# A nanobody against a Paraburkholderia response regulator receiver protein

A phenylalanine in a β-strand of the target gave this site its character, because it offered a binder both an aromatic ring to lean on and a backbone to pair with. The target was a response regulator receiver protein from Paraburkholderia, possibly just one domain of it, and the binder was a 123-residue nanobody. Every structure and binding effect described here was computed, and none was measured.

Target sequence: MATVLLVDDDAEALDAWSAVCAAGGYEVKTALDGKSALAQFMAAPVDVVVADWRMPVMSGSELCHRLRTLPGLADVAFILVSGEPSPPAFVSFDGFLRKPVDGAILLATMRRLLDDHVTHRALQRGGQP

Starting nanobody: QVQLVESGGGLVQAGGSLRLSCAASGATSSLVQVTWFRQAPGKEREFVAAVNLIDGSTTYLPSVKGRFTISRDNAKNTVYLQMSSLKPEDTAVYYCGGWVAMDPDYTVFSQYWGQGTQVTVSS

The predicted pose of the binder on its target:
């Protein structure tokens, strides 16, 4: 069973996405901003992070940058969600979903990245954590 | 599904030049952007340069601007990173990443990565 950390400053959006992910078989954690999300991840790492790009305190792109600096944990699957038309070039993340986000598409994207992530890590790193 | 393979790395003396290649194969018509990142031992993965394959625009890390040039050959599905005036601090594994549109309306994108190519700049 995989764990997802959902990050969005809109509490109603978090409630809706939590219900979707829980119904999809995920253990769900939530955060209202990137700073809180980073603290939660450091305390208990998750399998996939889904973050809104534009948030107060710490943006989703800044959150991704910070997660990528964590030794041994830098490869976490990361999805940005945004109203922008295309993914930013300067951040090393794995998936980008343009708003409005369909629940089935979110679940499919998470599953695909988790499957790809496990395969690529095993092939590239020889099982290194 | 897109596969990316980097090549062109090696050992070079400071002040020297190398050209890295990022060869794309598979469903390359959906590839919309190629980005070079680098990672030195004990350091964070760092953005180096990007090219948008739709409009041709490029973006560079400030410390490499004027020394590195990203370019593309659409007929070969290959993106190049020409590196000149190399410095020891440019030593890293260089990775290419590619953003692929997963749907025809351009609402879902995934990034694919190559395995990396080592660049070592000796002083």
């Amino acid at each position: 069973m995989a764990t997802v950390l959902l990050v969005d400053d809109d509490a109603e959006a978090l409630d809706a996405w939590s219900a979707v992910c829980a119904a999809g078989g995920y253990e769900v954690k939530t955060a209202l901003d990137g700073k809180s999300a980073l603290a939660q991840f450091m305390a208990a790492p998750v399998d996939v992070v889904v973050a809104d790009w534009r948030m107060p305190v710490m943006s989703g792109s800044e959150l991704c940058h910070r997660l990528r600096t964590l030794p041994g944990l830098a490869d976490v699957a990361f999805i940005l969600v945004s109203g922008e038309p295309s993914p930013p070039a300067f951040v090393s993340f794995d998936g980008f979903l343009r708003k409005p986000v369909d629940g089935a598409i979110l679940l499919a994207t998470m599953r695909r990245l988790l499957d790809d992530h496990v395969t690529h890590r095993a092939l590239q790193r020889g099982g290194q954590p | 599904q897109v596969q990316l393979v980097e090549s062109g790395g090696g050992l070079v003396q400071a002040g020297g030049s190398l050209r890295l290649s990022c060869a794309a194969s598979g469903a390359t018509s959906s590839l919309v952007q190629v980005t070079w990142f680098r990672q030195a031992p004990g350091k964070e993965r760092e953005f180096v340069a990007a090219v948008n394959l739709i409009d041709g625009s490029t973006t560079y890390l400030p410390s490499v601007k004027g020394r590195f040039t990203i370019s593309r050959d659409n007929a070969k599905n290959t993106v190049y990173l020409q590196m000149s005036s190399l410095k020891p601090e440019d030593t890293a594994v260089y990775y290419c990443g590619g953003w692929v549109a997963m749907d025809p309306d351009y609402t879902v994108f995934s990034q694919y990565w190559g395995q990396g190519t080592q660049v070592t700049v000796s002083s």

Numbering runs sequentially along each chain rather than by an antibody scheme. That phenylalanine was the target's F96, in the strand from G95 to R98. The nanobody's CDR3 lay alongside, making backbone hydrogen bonds to D94, F96 and R98 and reaching R112 on a neighboring helix. Its CDR1 and framework covered the target loop from A89 to S92. Each variant was built on, and compared with, the best design so far, which we call the parent.

## F109L and S110L

We begin in CDR3, where F109 rested against the target's P87 and F96 and paired with the F96 backbone, while S110 hydrogen-bonded to the target's R112. Both became leucine. The variant was far inferior by the score and was dropped. No reliable binding arrangement emerged, and we cannot say which substitution was responsible.

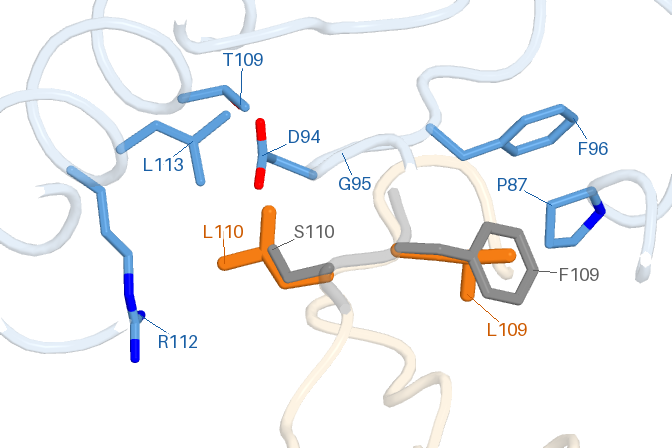
F109L and S110L near the target's P87, F96 and R112, with old side chains gray, new ones orange and target residues blue. The close-ups each come from a single predicted structure, whose polar contacts are dashed; a bond that most other predictions lack is treated as absent in the text.

## V108L

The binder's V108, also in CDR3, lay against the target's L97. With leucine there, the nanobody was predicted to bind much more weakly, so valine stayed. The model could not place the variant with confidence. Perhaps the longer side chain did not fit, or valine's preference for an extended backbone had helped the pairing on either side.

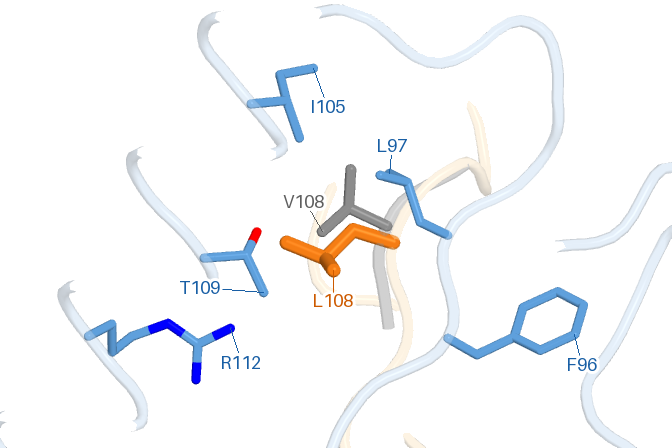
V108L beside the target's F96, L97 and I105.

## S110G

Here the binder's S110, the hydrogen-bond partner of the target's R112, became glycine. Predicted binding was far weaker, and the parent stood. Again there was no trustworthy arrangement to inspect. Glycine has no side chain to offer the target's helix, and its flexibility may also have loosened the paired stretch of CDR3.

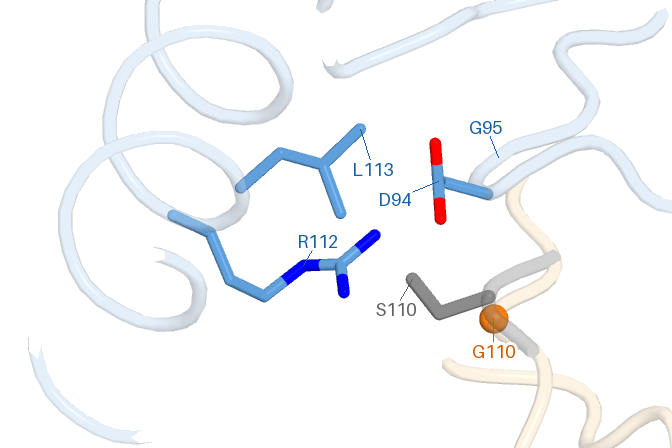
S110G near the target's G95, R112 and L113.

## T35V and D105W

T35 in CDR1 only grazed the target's A89, and D105 in CDR3 only grazed the target's R98. Changing them to valine and tryptophan left the score essentially level, and neither was kept. V35 now packed against A89, W105 stayed marginal, and the binder's W113 lost contact with the target's S92. The small gain and loss may have canceled.

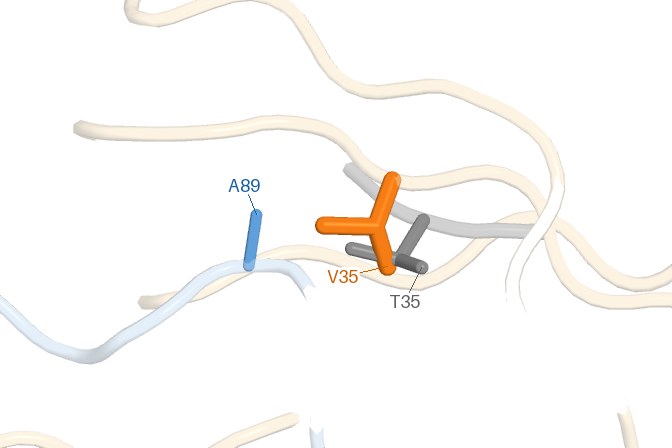
T35V next to the target's A89.

## Y106R and T107K

These two CDR3 residues both held the target's R98 through backbone hydrogen bonds, and both were given positively charged side chains. The variant was predicted to bind more tightly and became the parent. R106 and K107 made the same bonds as their predecessors, so the contacts did not explain the gain, and neither substitution could claim it alone.

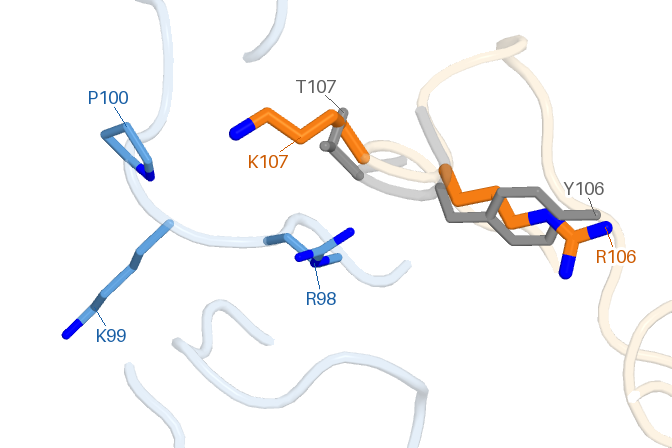
Y106R and T107K near the target's R98, K99 and P100.

## D105V

The binder's D105, still barely in reach of the target's R98, now became valine. This variant proved far inferior by the score and was discarded. It had no dependable placement on the target. Since tryptophan had been tolerated here alongside T35V, lost charge alone seemed an unlikely cause; β-branched valine may instead have disturbed the shape of the loop.

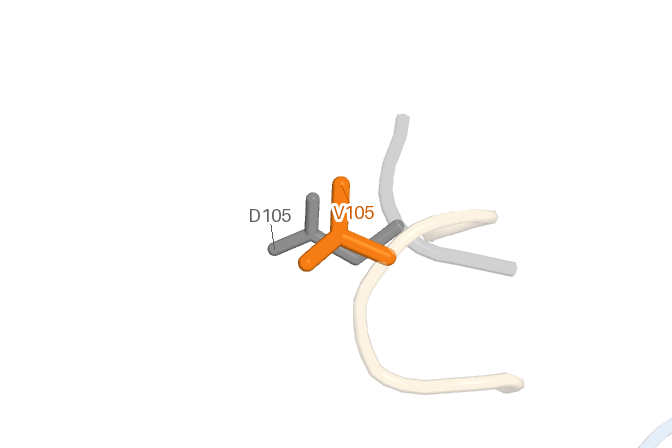
D105V, with no target residue close enough to be drawn.

## F109T and S110D

In this parent, the binder's F109 touched the target's P87, F96 and R98, and S110 still hydrogen-bonded to R112. Threonine and aspartate took their places. The pair was predicted to bind more weakly and was not retained.

D110 formed a salt bridge with R112, but T109 kept only the backbone bond to F96. The nanobody shifted, and its W99 left the target's D94, G95 and F96 for P88 and A89. The new charge pair apparently could not make up for the lost packing.

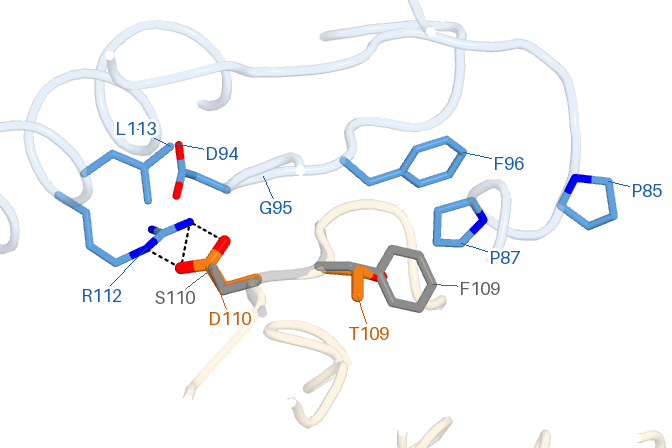
F109T and S110D near the target's P87, F96 and R112.

## S110M

Next, methionine alone replaced the binder's S110, the serine bonded to the target's R112. By the score the variant was superior, and it became the parent. The nanobody settled into a shifted position, with M110 lying against the target's R112 and L113. A long, flexible, nonpolar side chain could plausibly cover both the arginine's hydrocarbon stem and the leucine, which seemed worth more than the hydrogen bond.

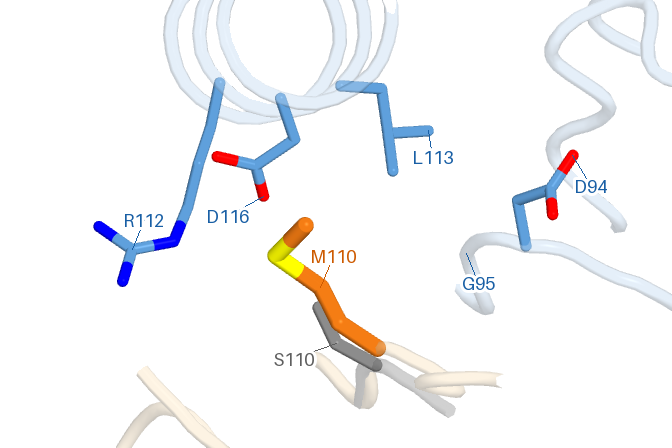
S110M near the target's R112, L113 and D116.

## V108T

The binder's V108, resting on the target's L97, was exchanged for threonine, which has nearly the same shape. Predicted binding weakened, and valine remained. T108 still touched L97, so the likely cost was a hydroxyl group placed against a nonpolar surface. Together with V108L, this suggested a position sensitive to both shape and polarity.

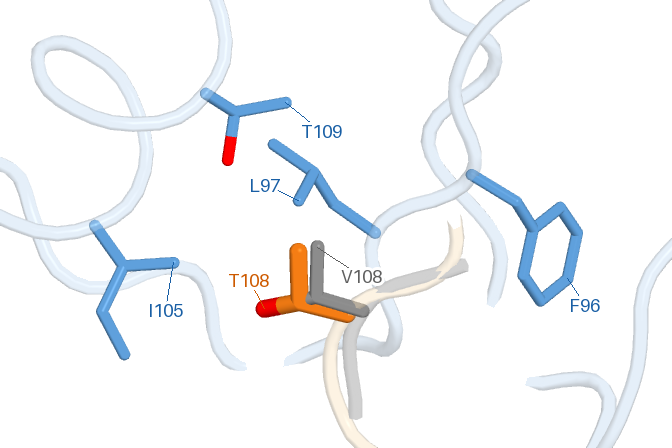
V108T beside the target's L97, I105 and T109.

## W99M and R106Q

In CDR3, W99 now covered the target's P87, P88, A89 and F93, while R106 merely brushed P85 and R98. With methionine and glutamine in their places, the score was about the same, and the parent was kept. M99 held on to P87 and F93, and Q106 brushed R98. Neither the tryptophan ring nor the arginine's charge appeared indispensable, although the two changes could have offset each other.

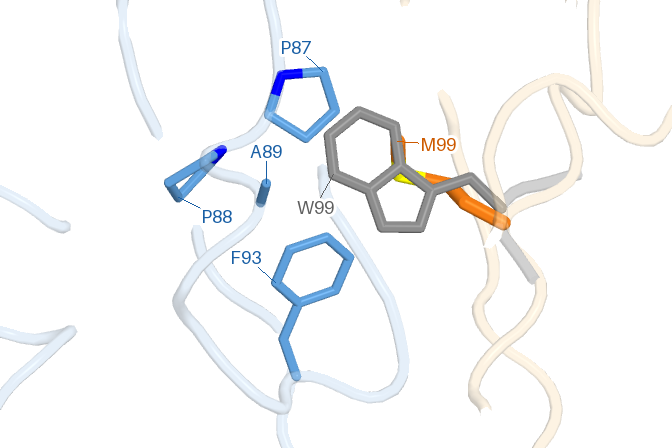
W99M near the target's P87, P88, A89 and F93.

## R106G and K107T

The binder's R106 lightly touched the target's P85 and R98, and K107 paired with the R98 backbone. The first became glycine and the second returned to threonine. This variant was predicted to bind far more weakly and was set aside. Yet G106 kept the light contacts, and T107 kept the bond and even packed against R98. The contacts offered no explanation, though glycine may have made the loop too mobile.

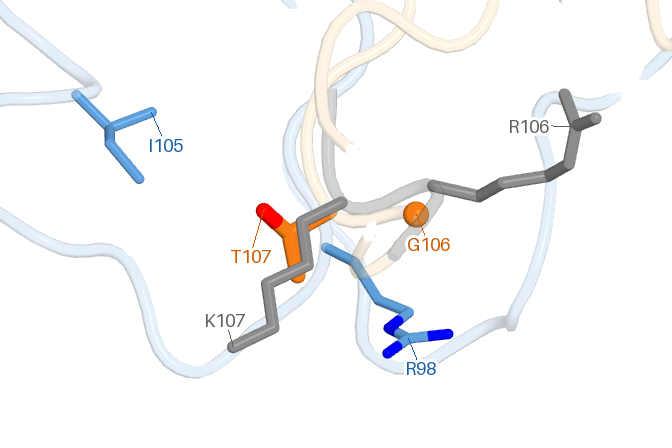
R106G and K107T near the target's R98 and I105.

## Q111I

Q111 in CDR3 touched the target's F93, hydrogen-bonded to its backbone, and paired with the backbone of D94. Isoleucine here gave tighter predicted binding, and this variant became the parent.

I111 gave up F93 but kept the D94 pairing and packed against that residue. In CDR1, Q33 and T35 gained hydrogen bonds to the target's backbone at P87 and A89, respectively, while the binder's W113 lost S92. Isoleucine favors an extended backbone, so it may have steadied CDR3 and helped CDR1 settle against the target loop.

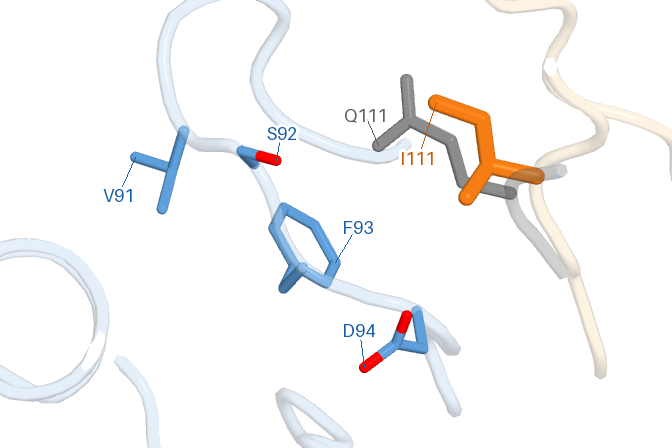
Q111I near the target's S92, F93 and D94.

## T35A and N52F

The binder's T35 now hydrogen-bonded to the target's A89 backbone, while N52 in CDR2 hardly reached S86. They became alanine and phenylalanine. The result was far inferior by the score, and both were rejected. A35 made no lasting contact, F52 only skimmed the target's P87, and the binder's W99 came away from F96. The missing hydroxyl probably contributed, but the bulky new ring could also have been at fault.

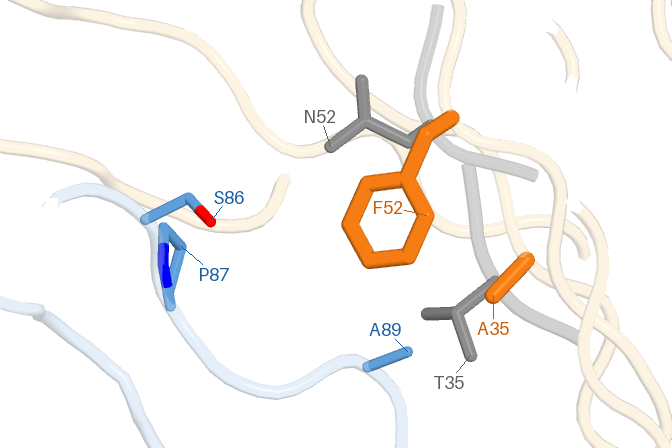
T35A and N52F near the target's S86, P87 and A89.

## Q33V

Q33 in CDR1 hydrogen-bonded to the target's P87 backbone and lay against A89. With valine, much weaker binding was predicted, so glutamine stayed. V33 scarcely reached A89, and the binder's framework F37 lost the target's V91. Valine was presumably too short, and it had no amide to bond with.

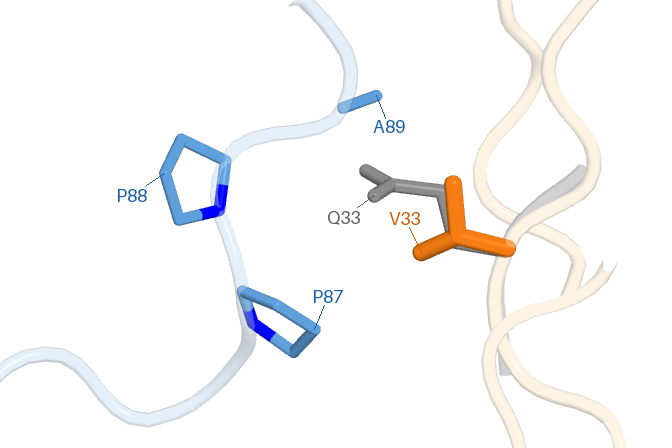
Q33V beside the target's P87, P88 and A89.

## R106G and F109L

The binder's R106 made a backbone hydrogen bond to the target's R98, and F109 spanned P87, F96 and R98. Glycine and leucine at these positions were inferior by the score, and the parent held. Both backbone bonds survived, but L109 packed against F96 alone, and the binder's Q33 lost its packing on A89. Leucine probably covered too little surface, though the glycine may have shared the blame.

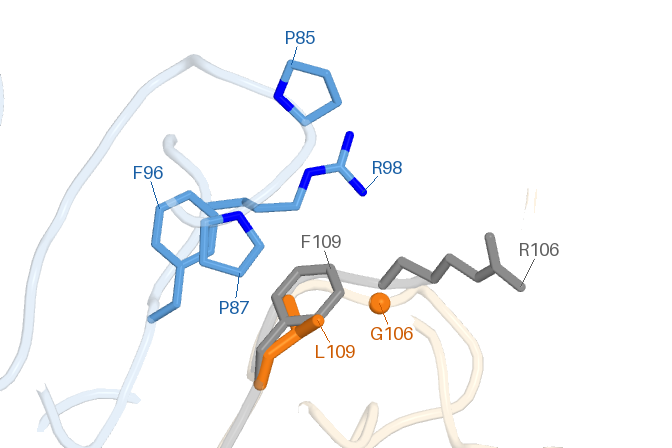
R106G and F109L near the target's P87, F96 and R98.

## T35L

Leucine replaced the binder's T35, which was bonded to the target's A89 backbone. The nanobody was predicted to bind more weakly, and threonine was retained. L35 made only glancing contact with A89, so the lost hydrogen bond was the likely cost. That would also fit the earlier tolerance of valine, tried before this bond had formed.

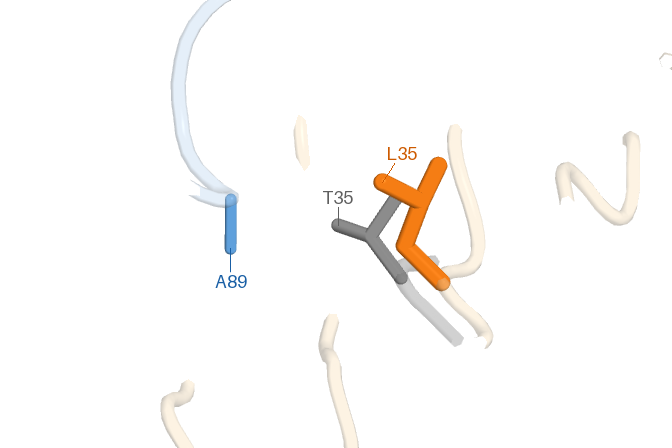
T35L next to the target's A89.

## R106G and M110R

The binder's R106, bonded through the backbone to the target's R98, again became glycine, and M110, which lay on R112 and L113, became arginine. The variant came out inferior by the score and was not kept. G106 preserved its bond. R110 formed a salt bridge with the target's D116 but brought its positive charge close to R112. Repulsion and lost packing may have outweighed the bridge, although every variant containing G106 had fared worse.

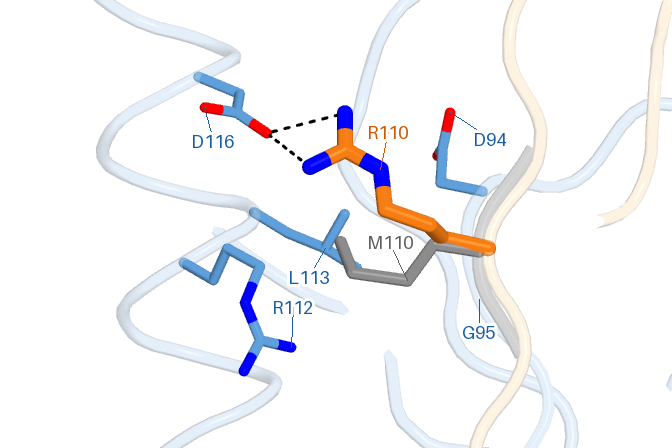
R106G and M110R, shown at position 110 near the target's R112, L113 and D116.

## What the predictions favored

The best design carried Y106R, T107K, S110M and Q111I. It had a confidently modelled interface and was predicted to bind far more tightly than the starting nanobody.

Final nanobody: QVQLVESGGGLVQAGGSLRLSCAASGATSSLVQVTWFRQAPGKEREFVAAVNLIDGSTTYLPSVKGRFTISRDNAKNTVYLQMSSLKPEDTAVYYCGGWVAMDPDRKVFMIYWGQGTQVTVSS

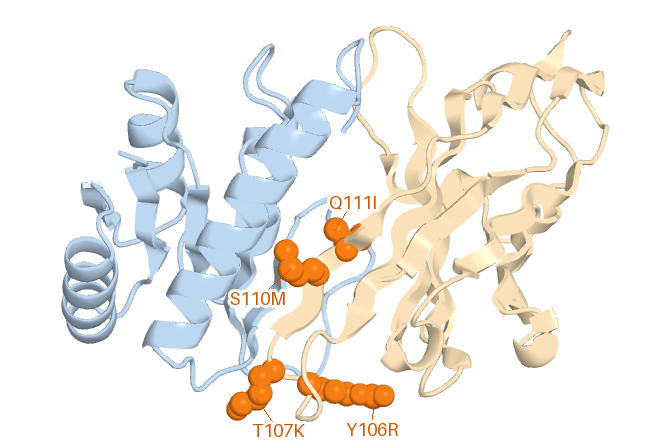
The whole final complex, with the target pale blue, the binder pale orange and the side chains that differ from the start as orange spheres.

The predictions favored a CDR3 paired with the target's backbone at D94, F96 and R98. Along that stretch, the binder did best with a small nonpolar valine at 108 against L97, an aromatic ring at 109 across P87, F96 and R98, a flexible methionine at 110 over R112 and L113, and isoleucine at 111 beside D94. Arginine and lysine at 106 and 107 helped as a pair, for unclear reasons.

On the target loop, the preference was for polar side chains able to reach the backbone, namely the binder's Q33 at P87 and T35 at A89. The binder's W99 added broad packing, though methionine seemed tolerable there, and its framework F37 and F47, never varied, covered A89 to S92.

The predictions argued against glycine in the paired stretch of CDR3, valine at 105, a larger or more polar residue at 108, a smaller one at 109, and removal of the CDR1 hydrogen bonds. Neither salt bridge from position 110 rescued the variant that carried it. In these models, the target wanted its backbone paired and its nonpolar surfaces closely covered.